Designing a minibinder against a Nostoc DUF4232 protein

A surface that mixes arginines, nonpolar side chains and exposed loop backbone asks a partner to satisfy charge, shape and hydrogen bonding at once. The site on this DUF4232 domain-containing protein, from an unclassified Nostoc, posed that problem to an 84-residue helical minibinder. All structures and outcomes here were computed, and none was confirmed by experiment.

Target, possibly one domain of the protein: MTLNRFCHLTRASAICALLAITTLVTGGATTAQSSPRPSIISNLNHCKISQLSVRRVNSDAAMGHIGVSYAFTNISSSPCTLYSYPGFVPLDAKGQPLQGVKTTWEQRNYLHHAQRHQLTLAPGAQASFEVVYNHISSDGQSCSESAKVEITPPNTHDHFSLAEHLSPCREISVTPPCRGWHYSKLIRST

Starting binder: DLLEAAKATIKALLKELEAALEANEGDDDEEEEAVTVFQLKFATFMNALKKQPGFDEKFKKELKAWLKKQPYDENLIEMMQNNV

This is the structural model for those sequences.
């Protein structure tokens, strides 16, 4: 298991709460979260599609599942926010949604885990999300392949269109966006 | 010269980020804010730097190369390079 699969982990908070304070008498969740509320500027606008670009950044596979990572980049000069899930629709060559395939929105899927949270994108900053699907049916047969995908940024109504050849059998699972790195890896040893 | 001054400023911003992350270890919301604050300050600094007469294509190339060598997460390095 690689830490890169967990975009935003509460590593130190969870570990400290678990190990140091086994005396959960005070309702540990509220005590562990008694820190001041986030001071992130809450009056920032949601990212408009014109402020963003999107690209595929990685793919992996395990045990009949394919995971694909996509990244939004703030290409504007103004900060903006992303919250919750992107829209994701695989389309066939006729521009119709793949028949028999549904999109699900989950914080955990077969390969990845990302918590839903508000993310502020400074100019030039990126956030990535994952899609995961099973590409082999229970009969061992391949499934219909898309010609493109439509990606709708969180909290927007417009979409990007990308040429993408995905073969989901029944569903495609989508995670919320995150920074794509863990704070424990901010500084690498030289 | 301008390049060495820019490197010094960027190092100072990165040290500020490191200190904020250390001071707020275990508080995910405060750590997220510290990263956001760094990214905003860096973008603001780069916008001002681009207005300097010494900011030419040679300068950009050298600064990007120096950033790529810094001992930080690849996503942070990429964000910084996106602003150069």
């Amino acid at each position: 298991m690689t830490l890169n699969r967990f975009c935003h982990l509460t590593r130190a908070s969870a570990i400290c709460a678990l190990l140091a304070i086994t005396t959960l008498v005070t309702g540990g969740a509220t005590t562990a979260q008694s820190s001041p509320r986030p001071s992130i500027i809450s009056n920032l606008n949601h990212c408009k599609i014109s402020q963003l670009s999107v690209r595929r950044v990685n793919s992996d596979a395990a045990m009949g599942h394919i995971g694909v990572s996509y990244a939004f980049t703030n290409i504007s000069s103004s900060p903006c926010t992303l919250y919750s899930y992107p829209g994701f629709v695989p389309l066939d060559a006729k521009g119709q949604p793949l028949q028999g395939v549904k999109t699900t929105w989950e914080q955990r899927n077969y390969l990845h885990h990302a918590q839903r949270h508000q993310l502020t994108l400074a100019p030039g900053a990126q956030a990535s999300f994952e899609v995961v699907y099973n590409h082999i049916s229970s009969d061992g047969q391949s499934c219909s392949e898309s010609a493109k995908v439509e990606i709708t940024p969180p909290n927007t109504h417009d979409h990007f269109s990308l040429a993408e050849h995905l073969s989901p059998c029944r569903e495609i699972s989508v995670t919320p966006p995150c920074r794509g790195w863990h704070y424990s890896k901010l500084i690498r040893s030289t | 010269d301008l390049l060495e001054a820019a490197k010094a400023t960027i190092k100072a911003l990165l040290k500020e980020l490191e200190a904020a992350l250390e001071a707020n270890e275990g508080d995910d919301d405060e750590e997220e804010e510290a990263v956001t604050v760094f990214q905003l300050k860096f973008a603001t600094f780069m916008n001002a730097l681009k207005k300097q007469p010494g900011f030419d294509e040679k300068f950009k190339k050298e600064l990007k190369a120096w950033l790529k060598k810094q001992p930080y997460d690849e996503n942070l390095i990429e964000m910084m390079q996106n602003n150069v």

Each variant was built from the best design so far, called the reference, and compared with it.

Introducing Asp29→Val in the binder's second helix gave no appreciable shift in predicted binding. The aspartate had no stable partner, and the nonpolar valine only grazed target Phe6 and Arg37, while binder Asn75 lost contact with target Trp181. The starting design remained the reference.

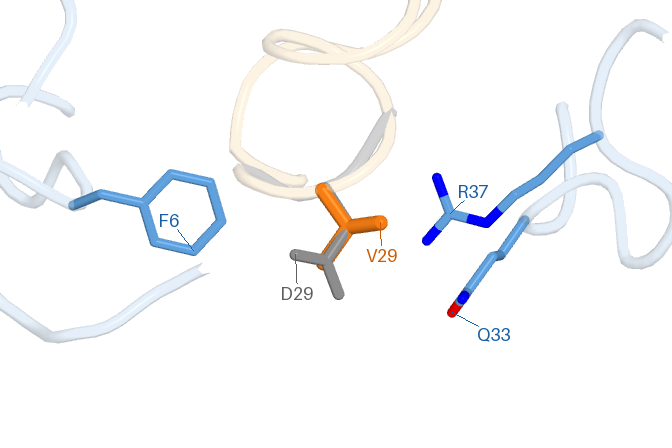
Asp29→Val near target Phe6 and Arg37, with the old binder overlaid on the new pose, the old side chain gray, the new one orange and target residues blue. Each close-up shows one of several predicted models, with close polar atoms joined by dashes; a bond that most other predictions lack is treated as absent in the text.

The next case, Asp29→Gln, left predicted binding essentially unchanged. The pose shifted, but the longer, neutral amide found no lasting partner either, and it was not kept.

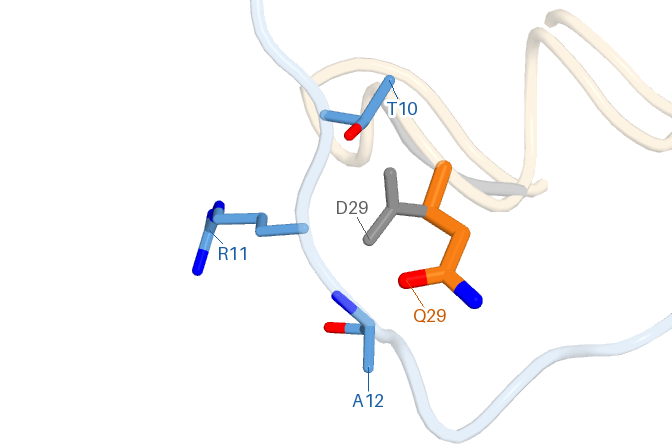
Asp29→Gln in overlay, with target Thr10, Arg11 and Ala12.

The modelled grip of the Leu21→Pro variant loosened. In the first helix, leucine had rested against target Leu186, whereas proline made no steady contact. The binder shifted, and its Val35 left target Arg179. Proline lacks a backbone amide hydrogen, so helix strain may have compounded the lost packing. Leucine stayed.

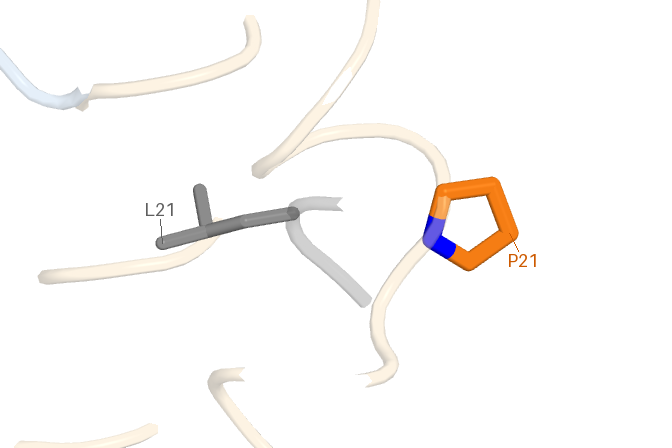
Leu21→Pro, with the old binder laid onto the new pose.

Introducing Leu76→Ile and Met79→Phe in the fourth helix improved predicted binding. Leucine had only brushed target Leu186, while isoleucine packed against both it and Trp181. Phenylalanine lay on target Gly124 and Ala125 as methionine had, and a flat ring plausibly suited a patch with so little side-chain relief. The pair, untested separately, entered the reference together.

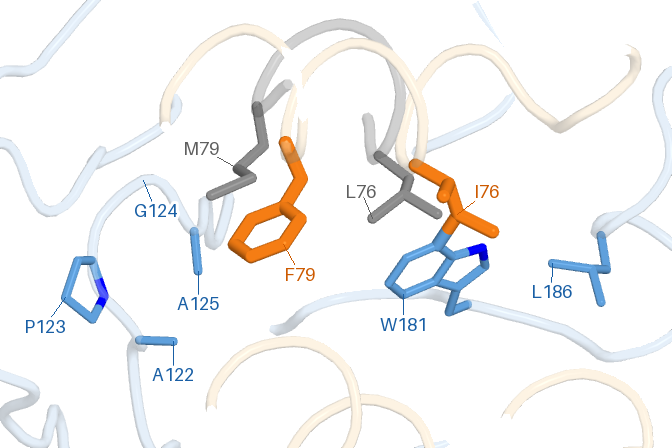
Leu76→Ile and Met79→Phe with target Gly124, Ala125, Trp181 and Leu186.

As for Pro71→Ala, in the loop before the fourth helix, it made little difference to predicted binding. Proline's backbone hydrogen bond to target Arg188 disappeared, but in the shifted pose binder Gln70 and Tyr72 paired with the backbone of target Arg188 and Leu186, respectively. The new pairing apparently compensated. Proline was retained.

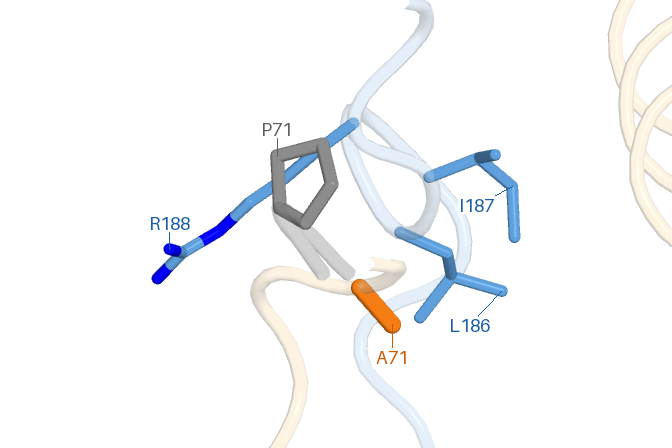
Pro71→Ala in overlay, beside target Leu186, Ile187 and Arg188.

The computed grip of the Asn47→Gln variant tightened. From the second helix, asparagine had scarcely reached target Ser77, whereas glutamine hydrogen-bonded to its backbone. One extra methylene probably brought the amide within range. Although binder Leu40 lost contact with target Ile41, this variant became the reference.

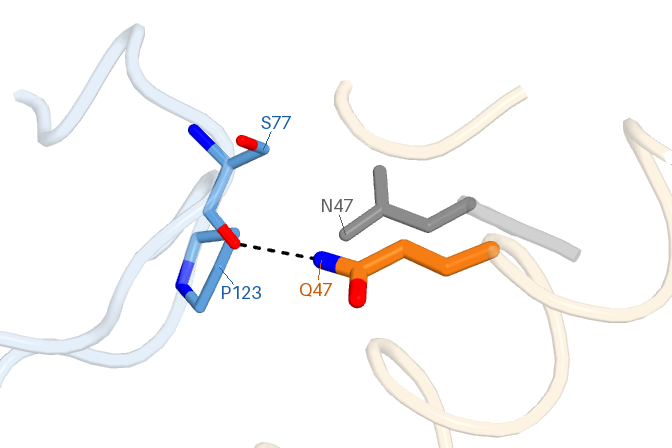
Asn47→Gln with target Ser77 and Pro123.

Combining Asn24→Tyr, Asp29→Asn and Glu32→Gln brought a decline in predicted binding. Position 24, in the first helix, engaged the target with neither side chain. Binder Asn29 lacked the hydrogen bond that aspartate by then made to target Thr10. In the second helix, position 32 traded packing against target Arg179 for a backbone hydrogen bond, and binder Gln39 lost its bond to that arginine as the pose moved. Removing two negative charges near a basic surface may have been costly. None was kept.

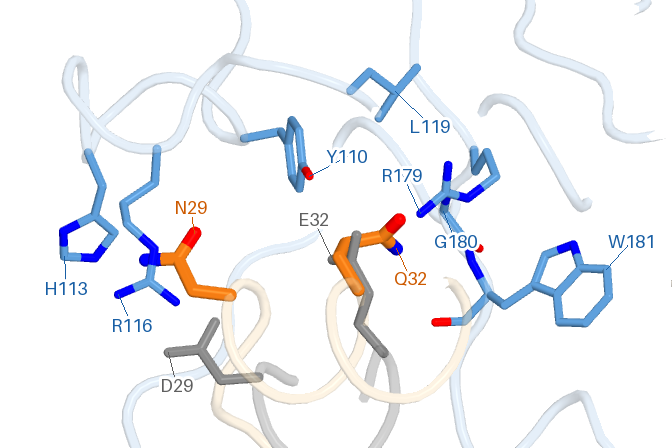
Glu32→Gln and Asp29→Asn with target residues including Arg116, Arg179 and Trp181.

Glu78→Arg, in the fourth helix, neither helped nor hurt predicted binding appreciably. Glutamate had formed a salt bridge with target Arg55 and a hydrogen bond with target Gln126. Arginine gave up both and, in a shifted pose, set like charges side by side. The contacts did not explain this tolerance, and glutamate stayed.

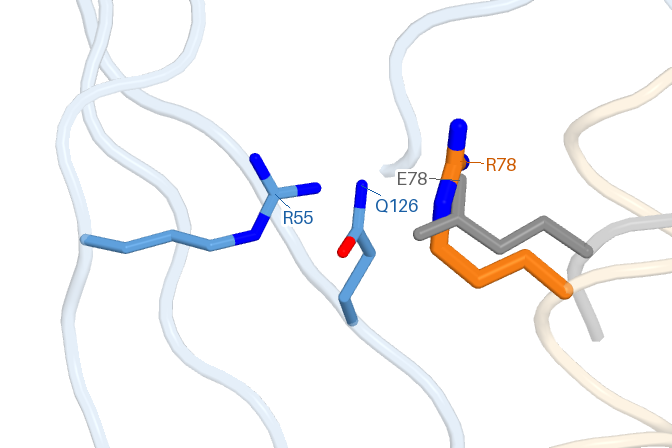
Glu78→Arg with target Arg55 and Gln126.

The predicted grip of the variant carrying Glu31→Gln, Leu40→Ile and Phe79→Ile loosened greatly. In the second helix, Gln31 met target Tyr183 where glutamate had no partner, and the new isoleucine kept leucine's contacts with target Pro79 and Ala122 while adding the target's own Ile40. Binder Ile79 held target Ala125 but lost Gly124, and binder Val35 left target Arg179. A β-branched side chain may have covered the glycine poorly, but no single substitution could be blamed. All were discarded.

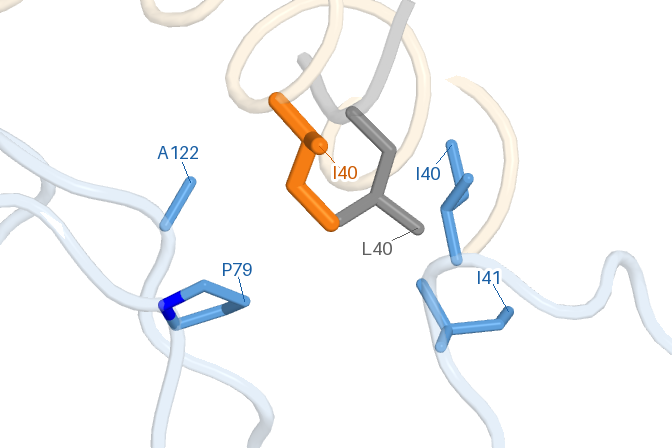
Binder Leu40→Ile with target Ile40, Ile41, Pro79 and Ala122.

Introducing Asp29→Glu, Gln39→Glu and Lys68→Glu yielded an improvement in predicted binding. Position 29 exchanged its hydrogen bond to target Thr10 for packing and a salt bridge with target Arg5. Farther along the second helix, the hydrogen bond from position 39 to target Arg179 became a salt bridge. In the third helix, Glu68 just reached target Arg188, where lysine had made no steady contact. Better charge complementarity was the likely reason, and all three joined the reference.

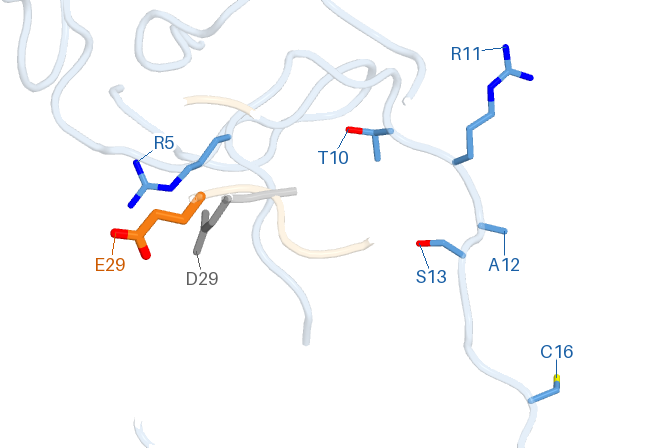
Asp29→Glu with target residues including Arg5, Thr10 and Arg11.

Two reversions, Glu68→Lys and Ile76→Leu, hardly changed predicted binding. Lysine gave up the marginal contact with target Arg188, and leucine lay against target Trp181 as isoleucine had, while binder Gln70 and Pro71 lost backbone bonds to target Arg188. Unless their effects cancelled, binder Glu68 and Ile76 were probably dispensable. Both nevertheless remained in the reference.

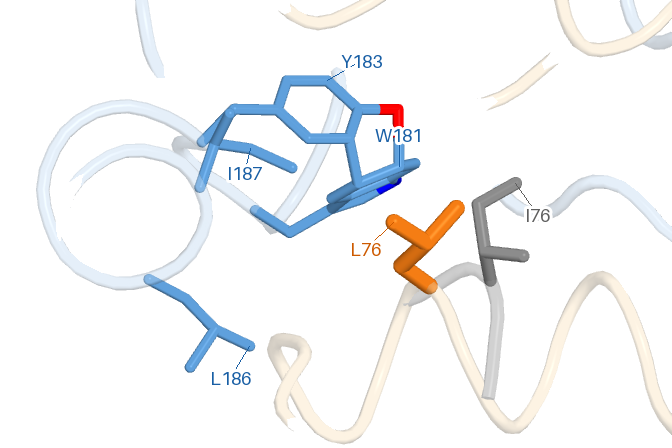
Ile76→Leu with target Trp181, Tyr183, Leu186 and Ile187.

With Glu32→Arg, Glu33→Ala and Leu40→Ile, all in the second helix, the modelled grip weakened. Binder Glu32 had nestled among target Arg5, His117 and Arg179, forming a salt bridge with the first and a hydrogen bond with the second. Arginine, presumably repelled there, only skimmed target Leu9. Alanine lost most of the packing that binder Glu33 had made on target Arg37 and Ile41, while position 40 kept its partners. The lost glutamates offered the readiest explanation, although isoleucine could not be cleared. The reference stood.

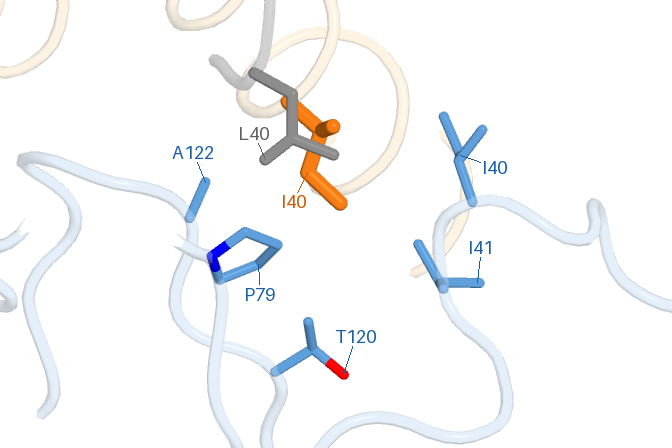
Binder Leu40→Ile amid target Ile40, Ile41, Pro79, Thr120 and Ala122.

Introducing Val37→Thr in the second helix produced no real shift in predicted binding. Valine had lightly touched target Ile41, and threonine, similar in shape but polar, had no stable partner. The pose moved, drawing binder Glu33 and Thr36 off that isoleucine at no evident cost. Valine was kept.

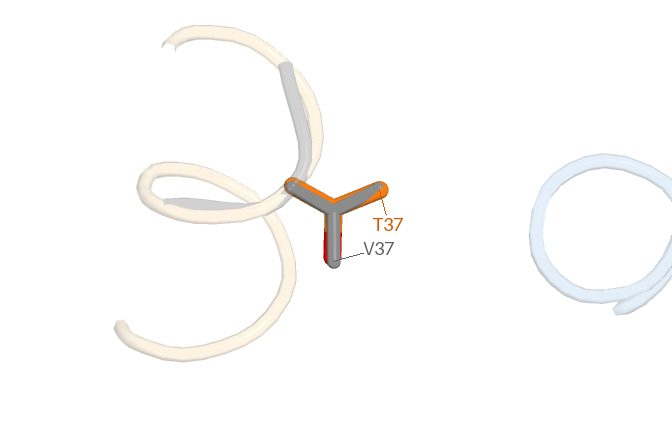
Val37→Thr, with the old binder superposed on the new pose.

Turning to Ile77→Leu, in the fourth helix, predicted binding stayed about level. Both isomers merely grazed target Arg188, which suggested a peripheral position, although the pose shifted and binder Leu21 and Glu33 lost packing. The substitution was not adopted.

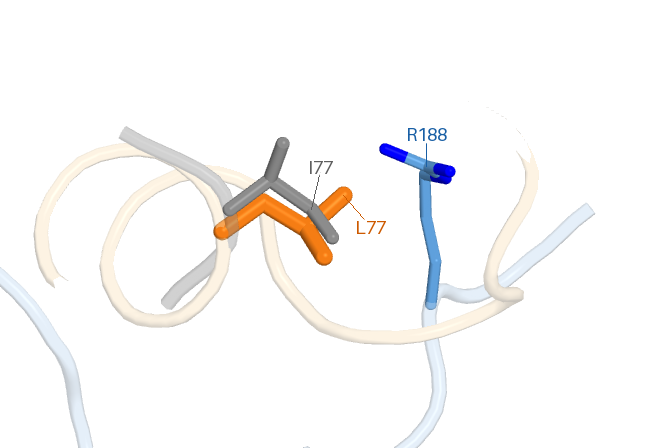
Ile77→Leu beside target Arg188.

The computed grip of the variant with Glu32→Thr, Gln70→Glu and Phe79→Tyr slackened. Threonine packed against target Phe6 and Arg179 but lacked glutamate's bonds to target Arg5 and His117. Loop position 70 lost its backbone bond to target Arg188 and only brushed target Thr190. Tyrosine preserved the ring's packing and added a hydrogen bond to the backbone of target Pro123. In the shifted pose, binder Glu78 also lost its salt bridge with target Arg55. The polar losses may have outweighed the new bond, and the variant was dropped.

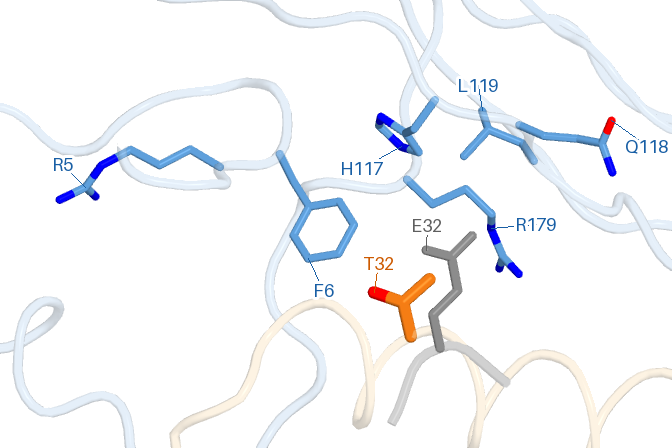
Glu32→Thr with target Arg5, Phe6, His117 and Arg179.

The best design carried Asp29→Glu, Gln39→Glu, Asn47→Gln, Lys68→Glu, Leu76→Ile and Met79→Phe, and was predicted to bind far better than the start.

Final binder: DLLEAAKATIKALLKELEAALEANEGDDEEEEEAVTVFELKFATFMQALKKQPGFDEKFKKELKAWLEKQPYDENIIEFMQNNV

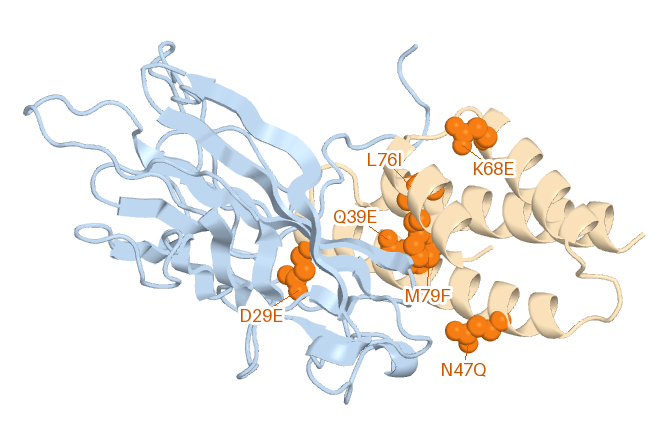
The final complex, with the target pale blue, the binder pale orange and side chains that differ from the start as orange spheres.

The predictions favored an acidic second helix, with glutamates at binder positions 29, 32 and 39 facing target Arg5, His117 and Arg179, and a glutamine at 47 long enough to reach the backbone of target Ser77. Nonpolar support came from binder Leu21 on target Leu186, binder Leu40 on target Ile40, Pro79 and Ala122, isoleucine or leucine at 76 on target Trp181, and phenylalanine at 79 over target Gly124 and Ala125. The binder loop from 70 to 73 paired with the backbone of target Leu186 and Arg188, and positions 37, 71, 77 and 78 tolerated the substitutions tried. The predictions disfavored proline at 21 and every combination that removed Glu32, put isoleucine at 40 or replaced Phe79, although those three changes were never tested alone.